Side-chain replacements in a nanobody modelled against a hydrogenase maturation protease

A phenylalanine sits partway along a helix of the target, a bacterial hydrogenase maturation protease. A tyrosine and two aspartates come shortly before it in the chain, and a histidine and several leucines follow. We follow a series of nanobody variants at this site, each made from the best design so far, called the current lead, and compared with it. All structures and outcomes here are computed rather than measured, with binding predicted from a model's score for the interface.

The target sequence is: MKIYVFGNPLVPEDSLPLKYLSELERVFPDINFITVDPNENFPPQGEHNLIILDTVQGIEKPVLLNLSDFESHKKTPVSPHDYDLLFHLLLLKKLGKINTAKIIGIPQYNNESILKEVRQLIINLLRV

The starting nanobody is: QVQLVESGGGMVQPGGSLRLSCAASGFTSGNASMSWVRRAPGKGPEWVSDISWRRGKMWYADSVKGRFTISRDNAKNTLYLQMNSLKPEDTALYYCARGYVEGGTIAEHWGQGTQVTVSS

This is the structural model for those sequences.
């Protein structure tokens, strides 16, 4: 399993995915956590099914987002305006460049329960 | 009413440069992710470049990476595409697009397009 990790350590509201990375790698040694290079395009060539760890605006608890939920008439877990990459991913899917994306959404600010909840979301992805 | 108006197209020789502009009205462009998409004669739409709204992250198609630069000026409510080292295969009608959400699904607004012709 590959999980692509977004973040900027110099911007506090974008830093949590990177701050959690060492603990996540320790707990999940068989998961390949790939820090996204800010100077490279996303996704890498040939990647059609994505799992992403990234910051989502305006949430207090981690959330699992499925890209397909934003293409349906069904209620979505967050406002599409709260996720910065959403339009990019939806456009690439519309143009056939990707097939699926799952986003492990992290709040902009830390509290003591967030990392535990992120670990639980990843455990749930492994059991599917 | 949301409007997107592209400009700055024209004819150039191979190796030349153009700067496309997309003037936005009816919304603040810094609050939306924006794209450039092109359509060459007899071909379907091809994604060129995106800029995200919150972090200003920029993505490029492999065919244009290193030659094209997306940017925006929030004070002018305008999206730009700087195109350098132009090739005949860049000949297309270039559109800017805005993504937004309506009724739980994503929708798109497109401009009319601006023609770029790179003559060999």
């Amino acid at each position: 399993m590959k999980i692509y990790v977004f973040g900027n350590p110099l911007v506090p509201e974008d830093s949590l995915p990177l701050k959690y990375l060492s603990e996540l790698e320790r707990v999940f040694p068989d998961i390949n956590f790939i820090t996204v290079d800010p100077n490279e395009n996303f996704p890498p060539q040939g990647e059609h099914n994505l799992i992403i760890l990234d910051t989502v605006q305006g949430i207090e608890k981690p959330v699992l987002l499925n890209l397909s939920d934003f293409e349906s008439h069904k209620k979505t877990p967050v406002s599409p305006h709260d996720y910065d990459l959403l339009f990019h991913l939806l456009l690439l899917k519309k143009l056939g460049k990707i097939n699926t994306a799952k986003i492990i959404g992290i709040p902009q600010y830390n509290n003591e329960s967030i990392l535990k909840e992120v670990r639980q979301l990843i455990i749930n992805l492994l059991r599917v | 009413q949301v409007q997107l108006v592209e400009s700055g197209g024209g004819m150039v020789q191979p190796g030349g440069s153009l700067r496309l502009s997309c003037a936005a009205s009816g919304f603040t462009s810094g609050n939306a992710s924006m794209s450039w998409v092109r359509r060459a004669p007899g071909k379907g739409p091809e994604w060129v470049s995106d800029i995200s709204w919150r972090r200003g992250k920029m993505w490029y198609a492999d065919s244009v990476k290193g030659r094209f630069t997306i940017s925006r000026d929030n004070a002018k409510n305008t999206l730009y595409l700087q195109m350098n080292s132009l090739k005949p295969e860049d000949t297309a009608l270039y559109y800017c697009a805005r993504g937004y959400v309506e009724g739980g699904t994503i929708a798109e607004h497109w401009g009319q397009g601006t023609q770029v012709t790179v003559s060999s």

Residues are numbered sequentially along each chain, not by an antibody scheme, which makes that phenylalanine target Phe87. The nanobody has three variable loops, CDR1 to CDR3, on a supporting framework. The model cannot place the starting design on the target with confidence.

The first step combines S33D in CDR1 with S52A in CDR2, and predicted affinity falls. One replacement adds a negative charge and the other removes a hydroxyl. Neither design has a reliable placement, so contacts cannot explain the loss, and the start remains the current lead.

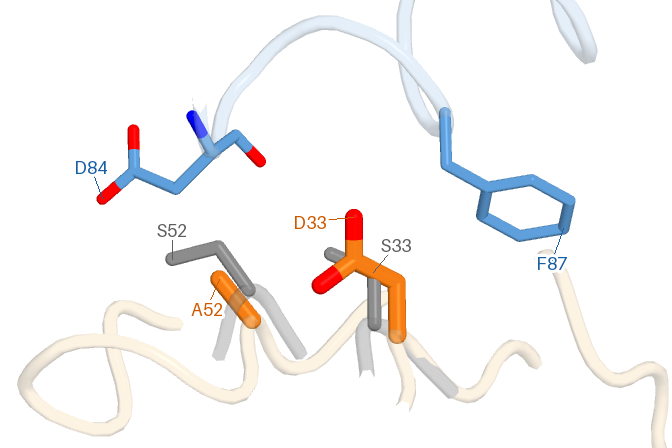
S33D and S52A are shown with target Asp84 and Phe87, with old side chains in gray, new ones in orange and target residues in blue. Each close-up shows one of several predicted models, with close polar atoms joined by dashes; only those that persist from model to model count as bonds in the text.

With S52D in CDR2 and G104L in CDR3, predicted affinity decreases. Leucine is bulkier than glycine and allows the backbone less freedom, while aspartate adds charge. Without a dependable structure we cannot tell which matters, and both are dropped.

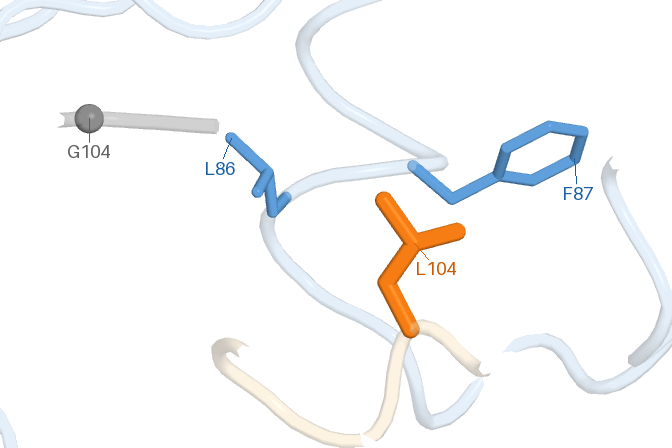
G104L is shown with target Leu86 and Phe87, the old binder superimposed on the new pose.

Next, G103D in CDR3 leaves predicted affinity about where it was. The new aspartate finds no consistent partner on the target, and the glycine stays.

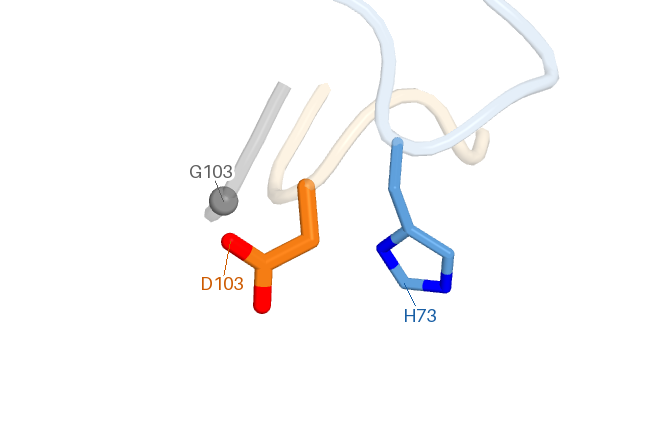
G103D is shown with target His73.

The CDR2 replacement D50Y is computed to be unfavorable. It trades a small acid for a large aromatic ring, but the binding geometry is too uncertain to say whether charge or size is responsible. The binder keeps Asp50.

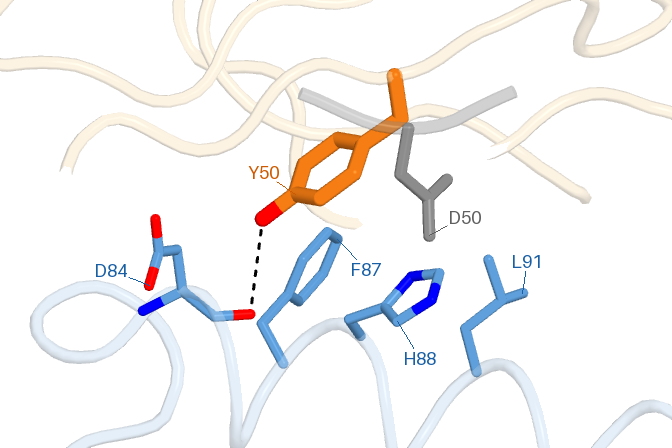
D50Y is shown with target Asp84, Phe87, His88 and Leu91.

E108D in CDR3 gives a variant that is inferior by the score. The charge is the same and the side chain is one methylene shorter. Reach may matter here, though no trustworthy contacts confirm it, and the start is still the current lead.

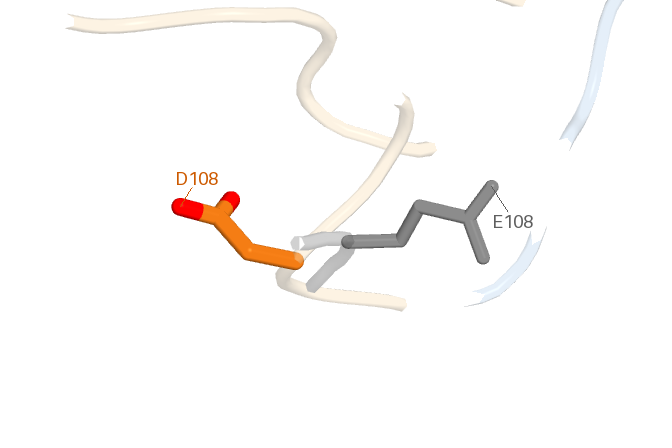
E108D is shown with the old binder laid over the new pose and no target residue near enough to draw.

The next step makes G99W and T105V together in CDR3, and predicted affinity rises sharply. The nanobody now takes a definite position on the target. Its Trp99 lies against target Phe87, Leu90 and Leu91, and its Val105 rests on target His73 and Lys74 in the loop preceding the helix.

Residues three or four apart share a face of a helix, so the phenylalanine and these leucines form a continuous nonpolar patch. Glycine has no side chain to cover such a surface, whereas tryptophan offers a broad ring. Valine keeps the branched shape of threonine but exchanges its hydroxyl for a methyl. Burial of nonpolar surface is a plausible reason for the gain, although this step cannot divide the credit. Both replacements are carried forward.

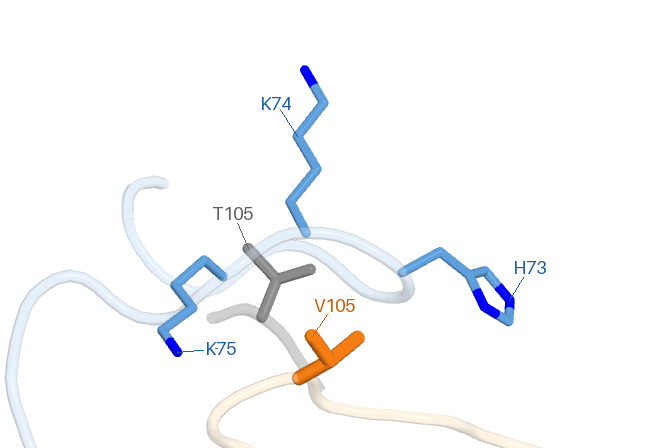
T105V is shown with target His73, Lys74 and Lys75, the old binder superimposed on the new pose.

When G104T and I106D are added to CDR3, predicted affinity falls. In the current lead, binder Gly104 hydrogen-bonds through its backbone to target Thr76. Binder Ile106 nestles among target Phe70, Ser72, Thr76, Phe87 and Leu90, and its backbone pairs with that of target His73. Neither new residue holds a consistent contact, and the nanobody shifts. Binder Trp47 now meets target Leu95 and binder Asp50 meets target His88 and Leu91, but binder Val37 leaves target Leu91 and Leu95, and binder Trp99 leaves target Leu90. A carboxylate is probably costly in such nonpolar surroundings, and threonine may not suit the backbone shape that glycine adopts. Either could be the cause, and neither is kept.

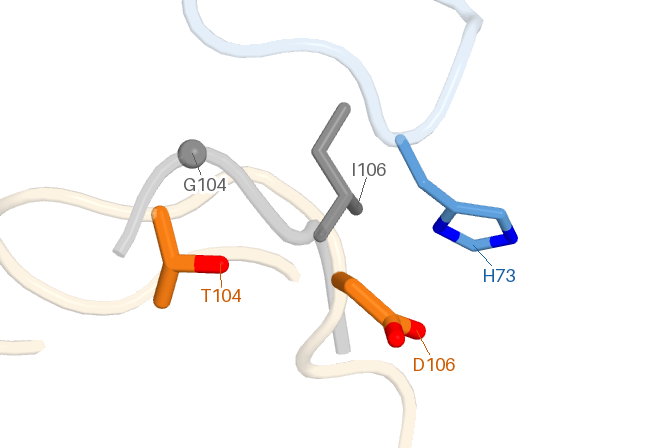
I106D and G104T are shown with target His73, the old binder laid over the new pose.

Pairing S52N in CDR2 with W99N in CDR3 makes predicted affinity decrease steeply. Beforehand, binder Ser52 hydrogen-bonds to target Asp84 and binder Trp99 covers the nonpolar patch. Afterwards the model no longer settles on a placement. A small polar amide seems a poor substitute for the ring, though the change at position 52 may contribute. The current lead stands.

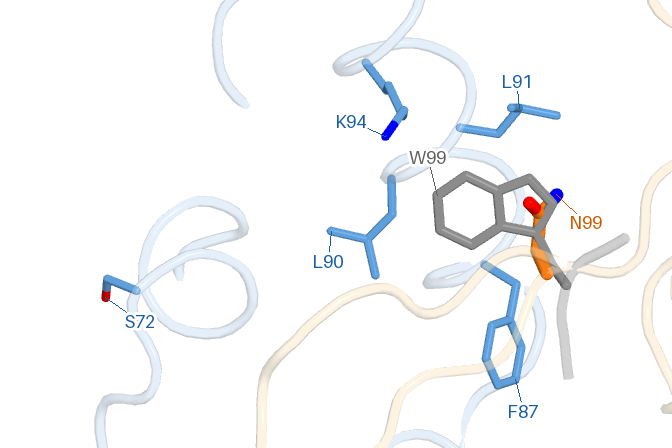
W99N is shown with target Ser72, Phe87, Leu90, Leu91 and Lys94.

R55L in CDR2 and I106S in CDR3 are together about neutral by the score. Binder Arg55 forms a salt bridge with target Asp82, while leucine there has no regular contact. Binder Ser106 gives up the isoleucine's packing but hydrogen-bonds to the backbone of target Phe70, and its own backbone pairs with target Lys74 as well as His73. Elsewhere, binder Trp47 gains target Leu91 and binder Val105 loses target Lys74. The new hydrogen bonds may offset the losses, which suggests that position 106 need not be nonpolar. The pair is not adopted.

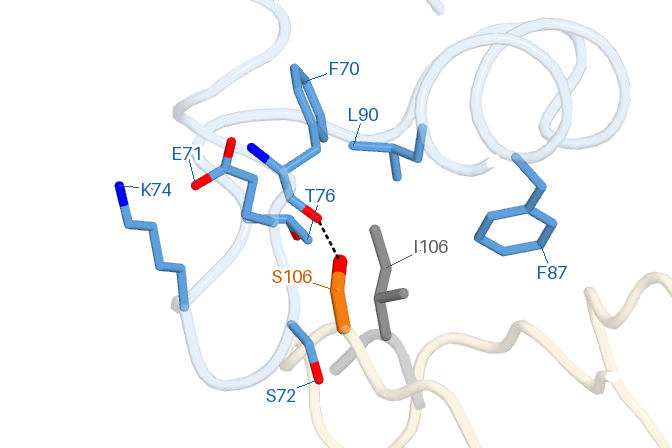
I106S is shown with target residues including Phe70, Lys74, Thr76, Phe87 and Leu90.

In CDR1, S33T with S35D produces no clear change in predicted affinity. Binder Thr33 touches target Phe87 just as the serine does. Binder Asp35 sits against target Leu91, which the original serine only grazes, and binder Trp59 picks up target His88. An acid is a poor chemical match for leucine, which may be why closer contact brings no benefit. Both serines stay.

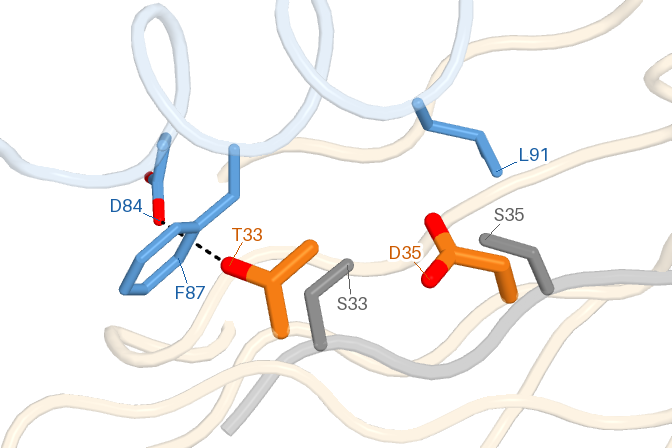
S33T and S35D are shown with target Asp84, Phe87 and Leu91.

W99F alone comes out roughly level with the current lead by the score. The smaller ring still covers target Phe87 and Leu91 but no longer reaches Leu90, and binder Trp59 again meets target His88. Phenylalanine apparently covers enough of the patch in this setting. The tryptophan is retained.

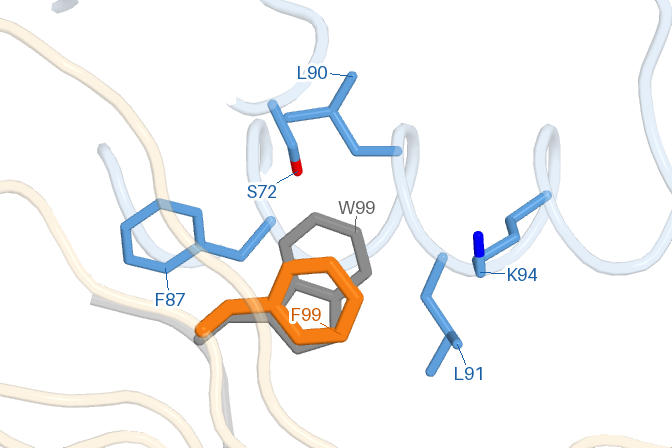
W99F is shown with target Ser72, Phe87, Leu90, Leu91 and Lys94.

With S33L in CDR1, predicted affinity increases. Serine here touches only target Phe87, whereas leucine also reaches target Asp84 and His88, and binder Asn31 comes to rest on target Tyr83. Because this is a single replacement, the gain belongs to it. The longer nonpolar side chain probably fills space along the helix that serine and threonine leave open. Binder Leu33 joins Trp99 and Val105 in the current lead.

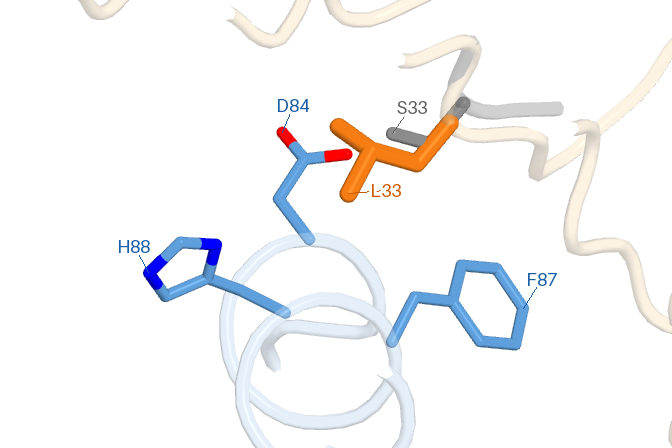
S33L is shown with target Asp84, Phe87 and His88.

On this background, W99F together with G103D is computed to be unfavorable. Binder Trp99 now spans target Phe87, Leu90, Leu91 and Lys94, of which phenylalanine keeps only Phe87 and Leu91. Binder Asp103 makes a backbone-mediated hydrogen bond with target Lys75, where glycine has no regular partner. Binder Trp47, Ser52 and Trp59 gain packing with target Leu92, Asp84 and His88, respectively, while binder Asn31, Pro45 and Trp47 lose their links to target Tyr83, Lys97 and Asn41.

Each replacement was about neutral alone in an earlier design. Reduced coverage of the helix may matter more once binder Leu33 is present, or the two replacements may interact. Neutrality evidently does not always transfer between designs, and the pair is discarded.

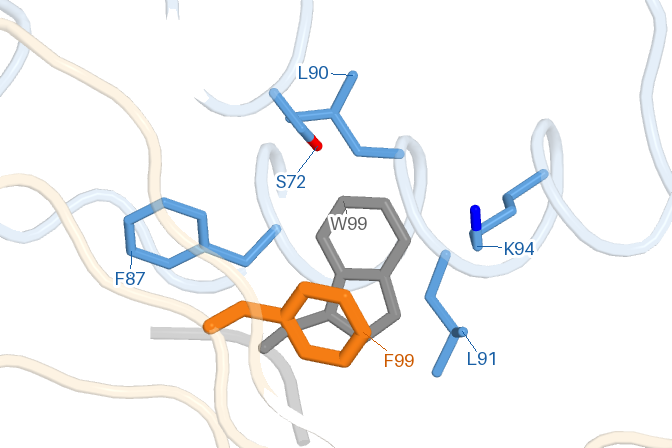
W99F is shown among target Ser72, Phe87, Leu90, Leu91 and Lys94.

After I106F in CDR3, predicted affinity holds about steady. The ring preserves the isoleucine's contacts with target Phe70, Thr76, Phe87 and Leu90, along with the backbone pairing to target His73, and extends to target Tyr83 and Leu86. Meanwhile, binder Gly104 loses a hydrogen bond to target Thr76. Wider packing may be balanced by a poorer fit along the target loop, and isoleucine stays.

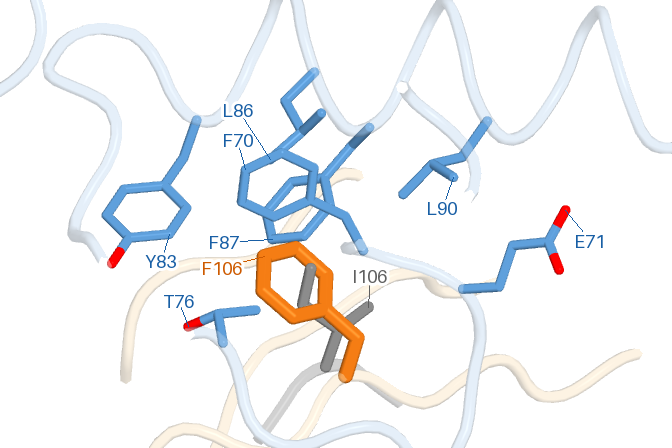
I106F is shown with target residues including Phe70, Thr76, Tyr83, Leu86, Phe87 and Leu90.

Combining N31T in CDR1 with V101M in CDR3 makes little difference to the score. Binder Thr31 leans on target Tyr83 as asparagine does. Binder Met101 keeps the valine's contact with that tyrosine but exchanges target Phe87 for Thr76. This looks like an even trade, and neither replacement is taken up.

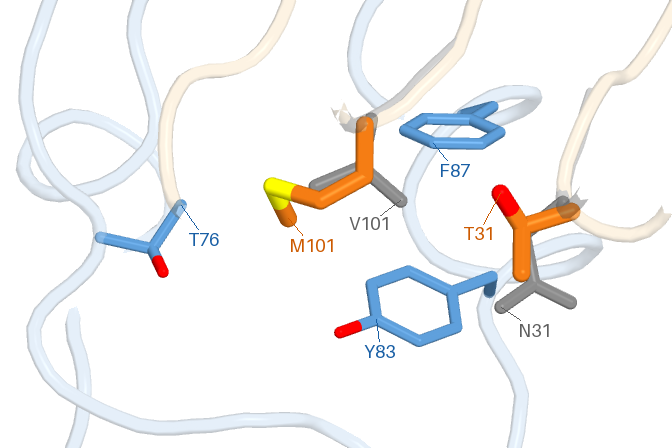
V101M and N31T are shown with target Thr76, Tyr83 and Phe87.

N31D in CDR1 is computed to be about neutral. Aspartate has nearly the shape of asparagine and lies against the same target Tyr83, so this contact appears indifferent to the added charge. The binder keeps Asn31.

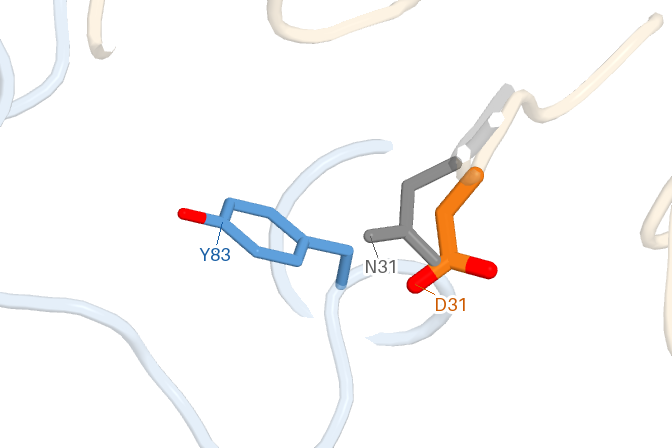
N31D is shown with target Tyr83.

The best design of the series carries S33L, G99W and T105V. It is far superior to the start by the score, although the model is only moderately confident of its interface.

Its sequence is: QVQLVESGGGMVQPGGSLRLSCAASGFTSGNALMSWVRRAPGKGPEWVSDISWRRGKMWYADSVKGRFTISRDNAKNTLYLQMNSLKPEDTALYYCARWYVEGGVIAEHWGQGTQVTVSS

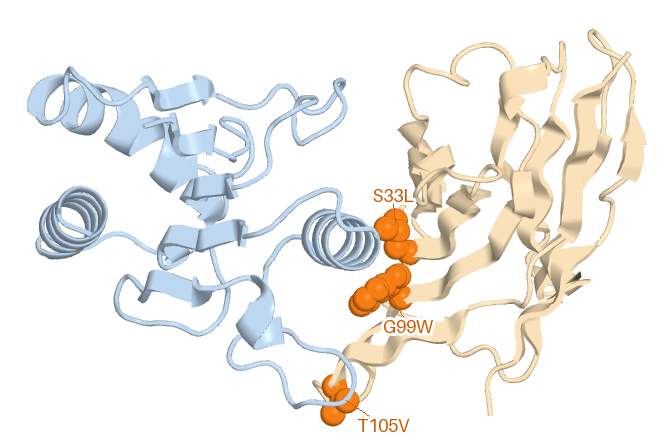
The whole final complex is shown with the target in pale blue, the binder in pale orange and the side chains from S33L, G99W and T105V as orange spheres.

The predictions favor a binder that covers the helix face around target Phe87, Leu90 and Leu91 with nonpolar side chains. At binder position 99 they favor an aromatic ring, with tryptophan the safer choice, accompanied by binder Val105, whose separate contribution is unknown. At position 33 they favor leucine, which spans target Asp84, Phe87 and His88. The binder's framework extends this cover, with Val37, Pro45 and Trp110 lying around target Leu91, Lys94 and Leu95, though no step varies them.

Beside the helix, the modelled binder pairs the backbones of its Gly104 and Ile106 with target Thr76 and His73. Position 106 accepts isoleucine or phenylalanine, and serine in the one combination tried. Polar contacts complete the interface: binder Asp50 with target His88, binder Ser52 with target Asp84, binder Arg55 with target Asp82 and Asp84, and binder Glu108 with target Ser72 and Lys94. The arginine appears replaceable, at least alongside I106S, and binder position 31 tolerates several small polar side chains.

The predictions argue against D50Y and E108D, each tested alone on the starting design. They also warn against asparagine at 99, aspartate at 33 or 106, and replacing binder Ser52 or Gly104, though that evidence comes only from paired replacements. What they favor overall is broad nonpolar cover on the helix, with the backbone pairing to the neighboring loop left intact.